Target, a YopX protein domain-containing protein from Bacillota: MFRFIINATGKFHSGSLIYYKEEDSFDFVPSRNADISLLVGYIHIGIDSETMTAQQVWGLYPCEGWVEKTLDIPSFIEGELIVEGDIQPGMTYRLDGSEKWTAKFNSQTGWVCIGESEIIKSDTIIKFAENTIAVINDSKLKSLWLKPELE

Starting design, a 68-residue minibinder: GNERRRFEGYDFEFMPGGLVRVTKGSDSVVFQVNPRGEVTIAEGEPVFDFAFAKKAFRVLRRLLKALQ

Predicted starting complex, target first:
């Protein structure tokens, strides 16, 4: 089981989040140093084992199944997303149940929400990388909000 | 033996259970692939260079589409 802890540093990992239609995938460039991977469905969250912080997201998410929806991006803080759990460098772990998550897309703003799109007052919302937001409640990941450049 | 291919300068070894080893030079990574071509890093297979894994992932996706 993984716990997600927020450290409100006011900083996030700069770069470009890209969606490549040819490979049906997200990528973050330049690649950040990460040596642990956490699967959210077929998306990888890269984690740096020295800091235990999330660095970037990448991986497969075919846009064919995205459901158009008017989404308001949530207000967020900028900081580090710390991942706690029995995890080791070099390894990939699955967030249990995330294979059932679906994506909603606001084509007017370019934001994609993977997971629960409703935001409640007890949620904490953190931008930890360029155009990359995580929604956390009770130390659990509820959703990822991504605004990729389309290529 | 296992089926092997070379594509875009990468070597691919298709192994039982939907596993695919992708190699270029001294770098290597193993992916899990399902019949629909969905790809993740294989759980239980260590990764030593995640930047390489990201590049290899995209090439493997292109190879799989070309084989369809």
């Amino acid at each position: 089981m993984f716990r997600f802890i927020i450290n409100a540093t006011g900083k996030f990992h700069s770069g470009s989040l890209i969606y490549y239609k040819e490979e049906d995938s997200f990528d973050f460039v330049p690649s950040r140093n990460a040596d642990i991977s956490l699967l959210v469905g077929y998306i990888h969250i890269g984690i740096d084992s020295e800091t235990m912080t999330a660095q970037q997201v990448w991986g497969l998410y075919p846009c064919e199944g995205w459901v158009e929806k008017t989404l308001d991006i949530p207000s967020f803080i900028e900081g580090e997303l710390i991942v706690e759990g029995d995890i080791q460098p070099g390894m990939t772990y699955r967030l249990d149940g995330s294979e059932k998550w679906t994506a909603k897309f606001n084509s007017q703003t370019g934001w994609v929400c993977i997971g629960e799109s409703e935001i409640i007052k007890s949620d904490t919302i953190i931008k930890f990388a360029e155009n990359t937001i995580a929604v956390i409640n009770d130390s659990k990941l509820k959703s990822l909000w991504l605004k990729p450049e389309l290529e | 033996g296992n089926e092997r291919r070379r594509f875009e300068g990468y070597d691919f070894e298709f192994m039982p259970g939907g596993l695919v080893r992708v190699t270029k030079g001294s770098d290597s990574v193993v992916f899990q692939v399902n019949p629909r071509g969905e790809v993740t890093i294989a759980e239980g297979e260590p990764v030593f260079d995640f930047a390489f894994a990201k590049k290899a992932f995209r090439v493997l996706r292109r190879l799989l589409k070309a084989l369809q």

The binder met the site with a strand, a loop and a helix. Its fifth strand (Glu38, Thr40, Ile41) lay against target Leu39, Tyr42 and His44, and the following loop reached target Gly90, Met91 and Arg94. On its helix, Phe50 covered target Ala34 to Ser37, Lys54 and Phe57 flanked target Trp58, and Arg58, Arg61, Arg62 and Lys65 faced an acidic patch of target Glu22, Glu23 and Asp24. All structures and binding outcomes here were computed, and none was measured experimentally.

Each trial changed the parent sequence, the best design up to that point, and was compared with it.

In trial 1, Lys54→Phe with Arg58→Met was predicted to weaken the interaction greatly. In the parent, Lys54 formed a salt bridge with target Asp27 and hydrogen bonds to target Ser31, Gln56 and the Phe28 backbone, while Arg58 paired with target Glu23. The variant could not be placed reliably, plausibly because hydrophobic side chains left these polar groups without partners.

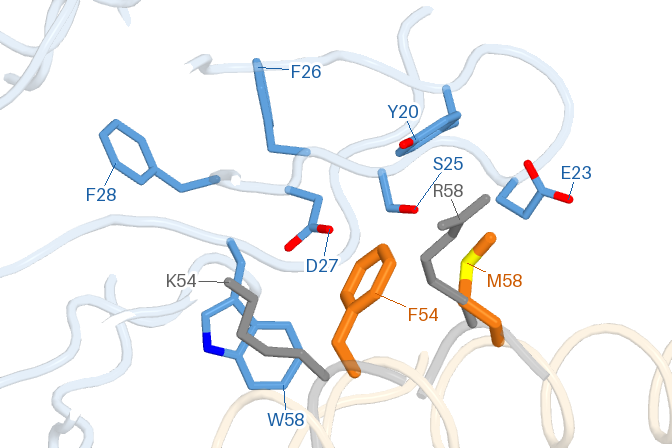
Lys54→Phe and Arg58→Met near target Glu23, Asp27 and Trp58, with old side chains in gray, new ones in orange and target residues in blue. Throughout, dashed lines are the polar contacts of just the one model drawn; the discussion ignores those that don't recur across predictions.

Trial 2 combined Val47→Lys, Arg61→Gln and Lys65→Ala, which likely disfavored complex formation strongly. Lys47 kept the backbone hydrogen bond to target Gly90. However, Gln61 only grazed the target and Ala65 made no lasting contact, so the end of the helix lost its salt bridges to target Asp24. Losing both together may have loosened it.

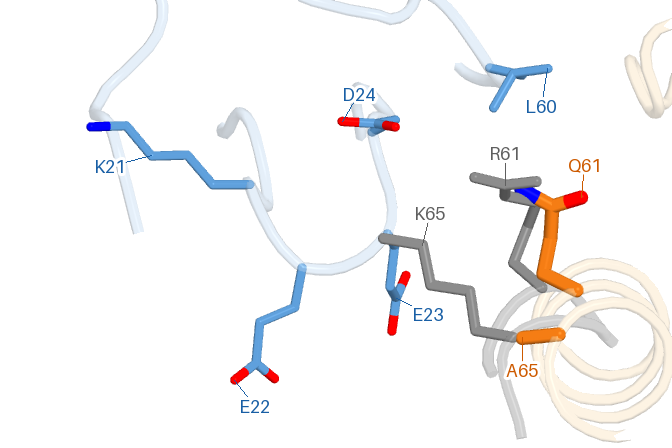
Arg61→Gln and Lys65→Ala near target Glu22, Glu23 and Asp24.

In trial 3, Glu38→His, Thr40→Ile and Pro46→Ala were a large predicted loss for binding. The original residues had hydrogen-bonded to target Tyr42, rested on target Leu39 and Tyr42, and packed against target Met91, respectively. No dependable complex emerged, leaving the responsible change unknown.

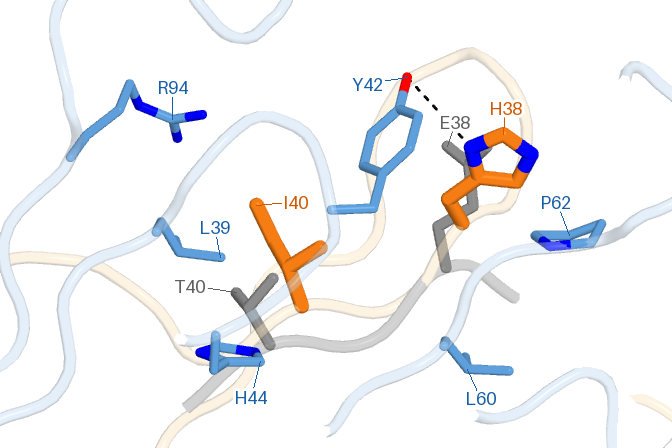
Thr40→Ile and Glu38→His near target Leu39, Tyr42 and Leu60.

Upon Arg58→Leu and Arg62→Met in trial 4, the complex was predicted to form far less readily. Both arginines had formed salt bridges with target Glu23, and the variant found no convincing binding position. Nonpolar side chains can mimic the stem of arginine but not its charge, which probably mattered beside this acidic patch.

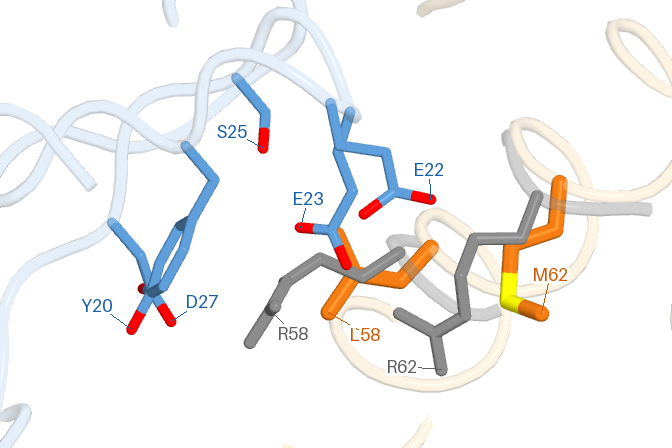
Arg58→Leu and Arg62→Met near target Tyr20, Glu22 and Glu23.

In the presence of Glu43→Asp and Arg61→Tyr, in trial 5, predicted binding appeared diminished. The shorter Asp43 in the binder loop lost the salt bridge to target Arg94, suggesting that reach mattered as well as charge. Tyr61 offered target Asp24 a hydrogen bond in place of a salt bridge, and binder Lys65 also lost its pairing with that residue.

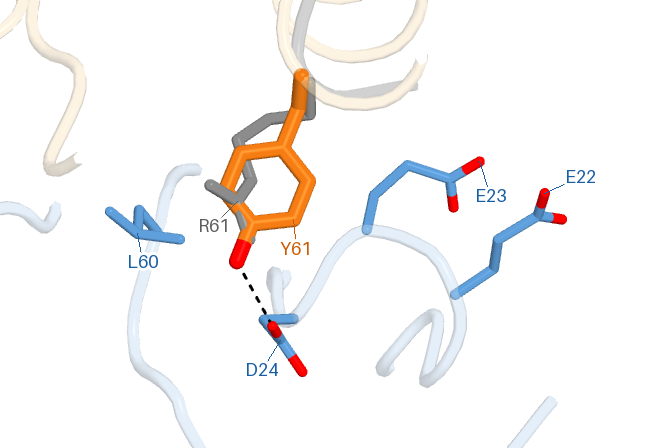
Arg61→Tyr near target Glu23, Asp24 and Leu60.

In trial 6, Glu38→Asp with Ala51→Lys was predicted to strengthen the interaction. Asp38 preserved the hydrogen bond to target Tyr42 and the packing against target Tyr42 and Leu60. On the helix, Lys51 lay against target Ser31, which alanine had scarcely reached. That added contact may explain the gain, although the changes were not tested separately. Both were carried forward into the parent sequence.

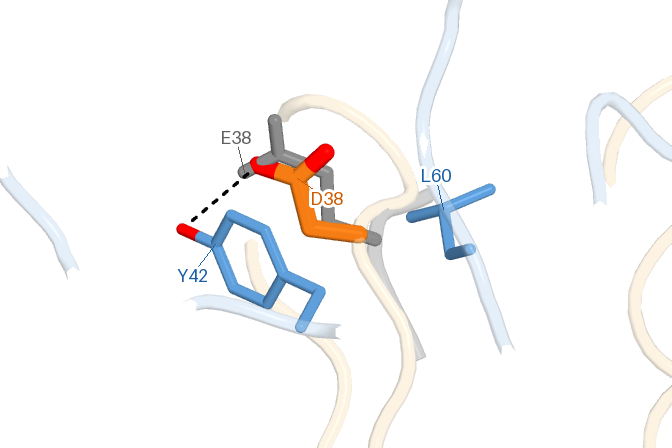
Glu38→Asp near target Tyr42 and Leu60.

Trial 7 introduced Ile41→His and Arg61→His, which likely disfavored complex formation by a wide margin. Ile41 had packed against target His44 and Trp58 while its backbone hydrogen-bonded to that histidine, and Arg61 had paired with target Asp24. A polar ring may fit the position 41 environment poorly, but the modelled complex was too uncertain to show this.

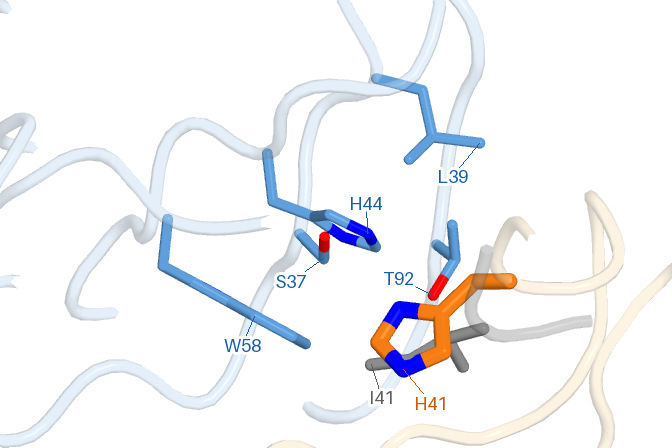
Ile41→His near target Leu39, His44 and Trp58.

In trial 8, Lys54→Arg with Arg61→Val was predicted to be roughly binding-neutral, and neither change was kept. Arg54 reproduced the contacts of lysine except the hydrogen bond to target Gln56. Val61 gave up the salt bridge to target Asp24 but still packed against target Glu23 and Leu60. A charge at position 61 thus seemed dispensable, at least with Lys65 present.

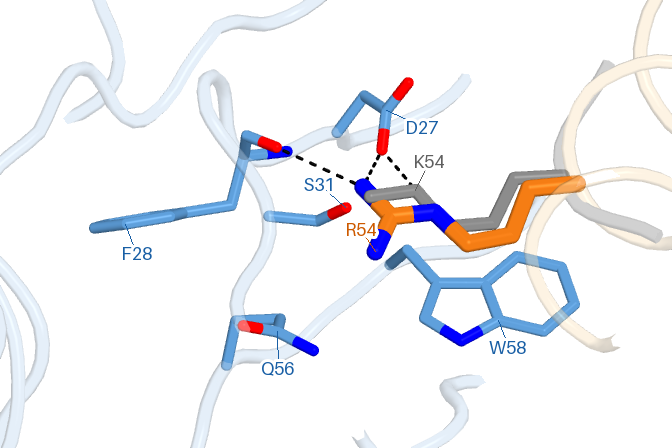
Lys54→Arg near target Asp27, Ser31, Gln56 and Trp58.

Upon Phe50→Gly and Arg58→Gly in trial 9, the modelled complex formed far less readily, and its arrangement was uncertain. The changes removed the ring covering target Ala34 to Ser37 and Gly90, along with a salt bridge to target Glu23. Glycine also tends to destabilize helices, which may have compounded the loss.

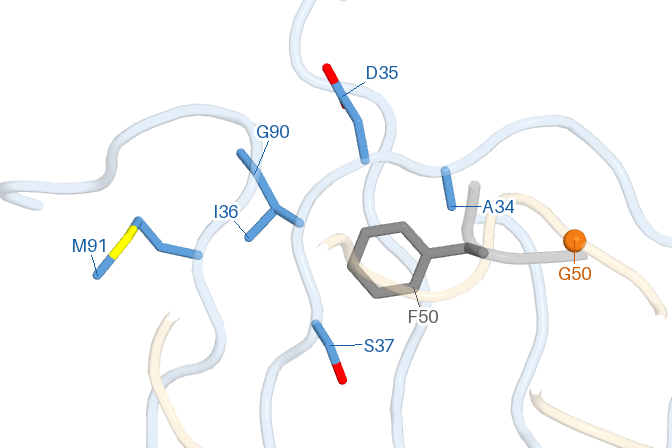
Phe50→Gly near target Ala34, Asp35, Ile36 and Ser37.

With Asn34→Met and Arg58→Trp present in trial 10, predicted binding appeared reduced. Binder position 34 only brushed target Tyr42 before and after. The new tryptophan lay against target Glu23, Ser25 and Asp27 but could not form a salt bridge, and binder Phe50 lost its contacts with target Asp35, Ile36 and Ser37. Bulk seemed a poor substitute for charge here.

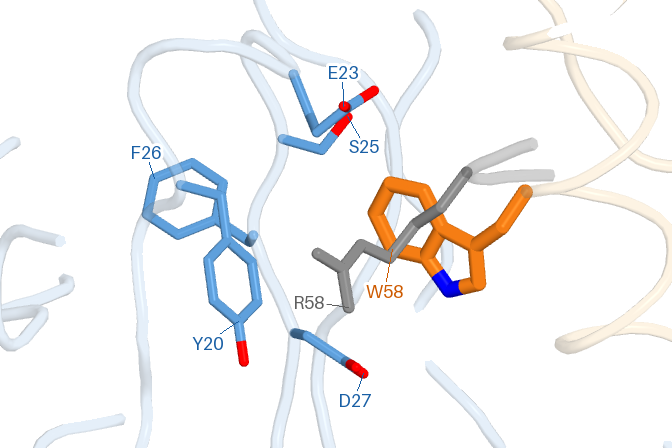
Arg58→Trp near target Glu23, Ser25 and Asp27.

In trial 11, Val47→Ile, Phe50→Trp and Lys54→Ala were predicted to weaken the interaction severely. Ile47 retained the backbone bond to target Gly90. Trp50 left target Asp35 to Ser37 for target His44 to Gly46, Gln56 and Trp58, while Ala54 touched only target Trp58. Either the displaced ring or the missing polar bonds at position 54 could have been responsible.

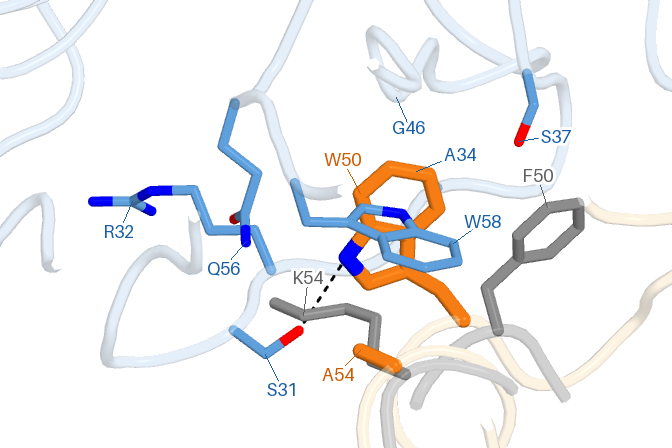
Phe50→Trp and Lys54→Ala near target Ala34, Gln56 and Trp58.

Trial 12 made Val39→Ile, Glu43→Pro and Lys65→Arg, which likely disfavored complex formation strongly. Ile39 remained marginal to the interface, and Arg65 kept the bonds to target Glu22 and Asp24. Pro43 touched target Arg94 without a salt bridge, and binder Lys54 lost its hydrogen bond to target Gln56. The missing charge and a stiffened loop were plausible causes.

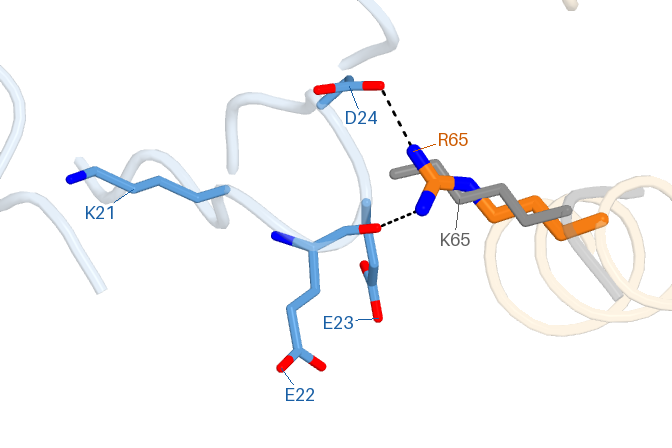
Lys65→Arg near target Glu22, Glu23 and Asp24.

In trial 13, Thr40→Leu, Phe50→Tyr and Lys54→Leu amounted to a large predicted loss for binding, with no reliable placement on the target. Leucine could not replace the bonds from Lys54 to target Asp27, Ser31 and Gln56. Added bulk beside target Leu39, or a hydroxyl on the ring covering target Ala34 to Ser37, may also have interfered.

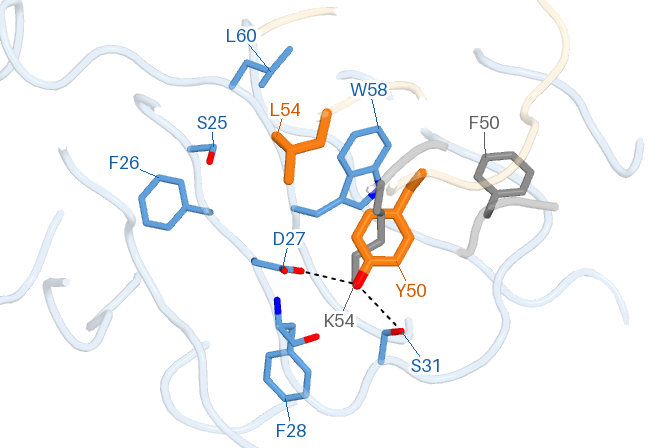
Phe50→Tyr and Lys54→Leu with target Asp27, Phe28, Ser31 and Trp58.

Upon Arg61→Phe and Arg62→Thr in trial 14, the complex was expected to form much less readily. Phe61 packed against target Glu23, Asp24 and Leu60 without polar bonds, and Thr62 lost contact altogether, including the salt bridge to target Glu23. Binder Lys54 also lost its bonds to target Phe28 and Gln56. Since valine had been tolerated at position 61, the ring or the loss of Arg62 was the likelier cause.

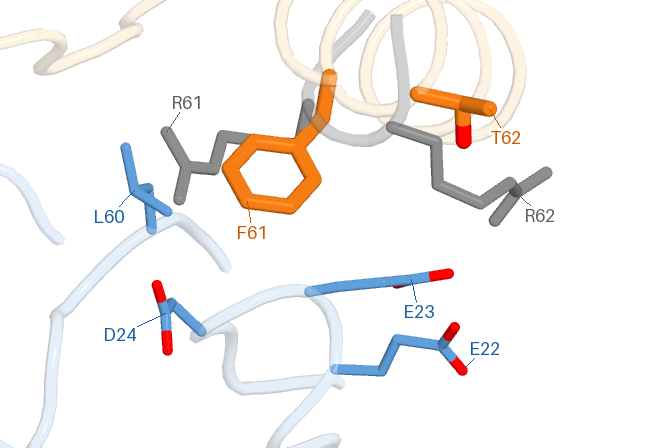
Arg61→Phe and Arg62→Thr near target Glu22, Glu23 and Asp24.

In the presence of Gly44→Asn and Glu45→Asn, in trial 15, modelled binding appeared diminished. Both binder loop positions made only glancing contact around target Met91 before and after, so the contacts did not explain the result.

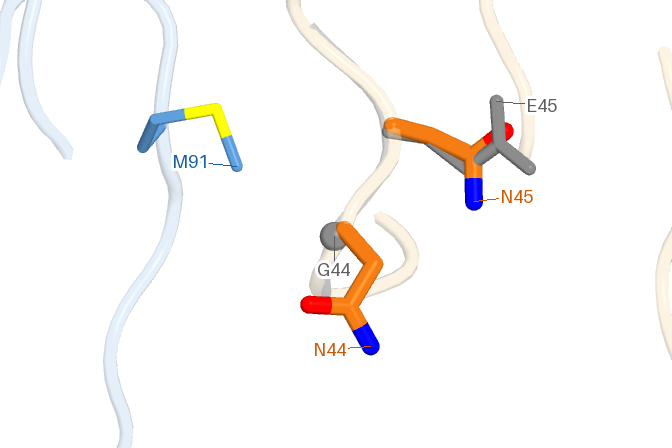
Glu45→Asn and Gly44→Asn near target Met91.

In trial 16, Thr40→Ala, Lys54→Gln and Arg61→Val were predicted to strengthen the interaction. Ala40 kept contact with target Leu39 but left target Tyr42, and Val61 touched only target Glu23. Although uncharged, Gln54 hydrogen-bonded to target Asp27, Ser31 and Gln56 and still packed on target Trp58. Binder Lys51 gained a hydrogen bond to target Asn33, and binder Ile41 reached target Thr92. Because Val61 also occurred in the neutral trial 8, the gain probably involved Ala40, Gln54 or both. All three changes entered the parent sequence.

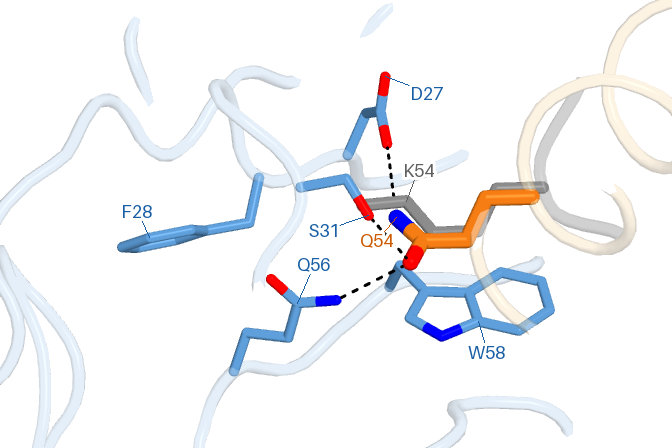
Lys54→Gln near target Asp27, Ser31, Gln56 and Trp58.

Trial 17 paired Gly37→Leu with Ala40→His, which likely disfavored complex formation. Leu37, like the glycine, hardly touched target Leu60. His40 added packing on target Tyr42 and a hydrogen bond to target Arg94, while binder Asn34 lost its hydrogen bond to target Tyr42. Crowding at position 40, or loss of a backbone shape suited to glycine, may have outweighed the new contacts.

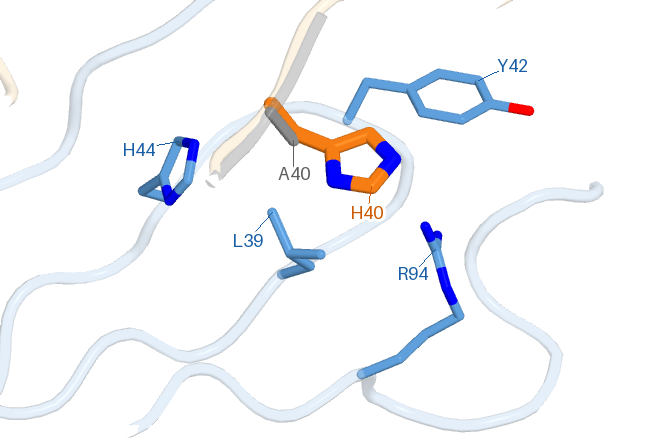
Ala40→His near target Leu39, Tyr42 and Arg94.

In trial 18, Asp38→Glu, Phe50→Leu and Phe57→Gln were a predicted loss for binding. Glu38 regained contact with target Leu60, but Leu50 no longer reached target Ile36, Ser37 or Gly90, and Gln57 kept target Trp58 while losing target Ser25, Gly59 and Leu60. Binder Gln54 lost its bonds to target Asp27 and Gln56, and binder Arg58 its salt bridge to target Glu23. The two rings may have both covered the surface and positioned their polar neighbors.

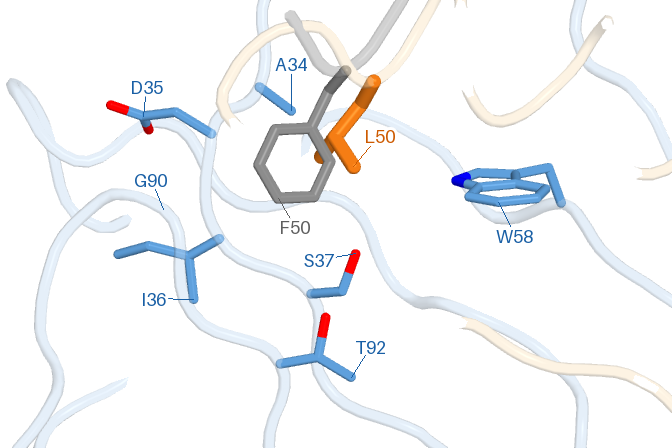
Phe50→Leu near target Ala34, Asp35, Ile36 and Ser37.

The best design was that of trial 16, carrying Glu38→Asp, Thr40→Ala, Ala51→Lys, Lys54→Gln and Arg61→Val. It was predicted to bind far better than the starting design, and its interface was modelled with confidence.

Final design: GNERRRFEGYDFEFMPGGLVRVTKGSDSVVFQVNPRGDVAIAEGEPVFDFKFAQKAFRVLVRLLKALQ

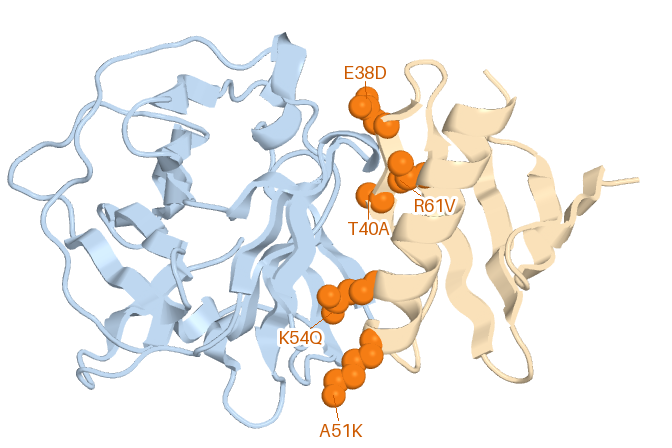
The whole final complex, with the target in pale blue, the binder in pale orange and side chains that differ from the start as orange spheres.

Because every trial combined changes, the preferences of single positions remain inferences. On the binder helix, the predictions favored phenylalanine at position 50, over target Ala34 to Ser37, and at position 57, against target Trp58 to Leu60. Position 54 suited a long polar side chain able to bond with target Asp27 and Ser31, with glutamine in the best design and Lys51 nearby reaching target Asn33. Arg58, Arg62 and Lys65 supplied positive charge for target Glu23, Asp24 and Asp27, whereas position 61 accepted a compact valine.

On the binder strand and loop, the predictions favored aspartate at position 38 beside target Tyr42, a small residue at 40, isoleucine at 41 against target His44 and Trp58, and glutamate at 43 to reach target Arg94, together with the backbone bonds from positions 41 and 47 to target His44 and Gly90. They argued against nonpolar residues at 54, uncharged ones at 58 and 62, rings at 61, bulk at 40, and every replacement tried for Phe50.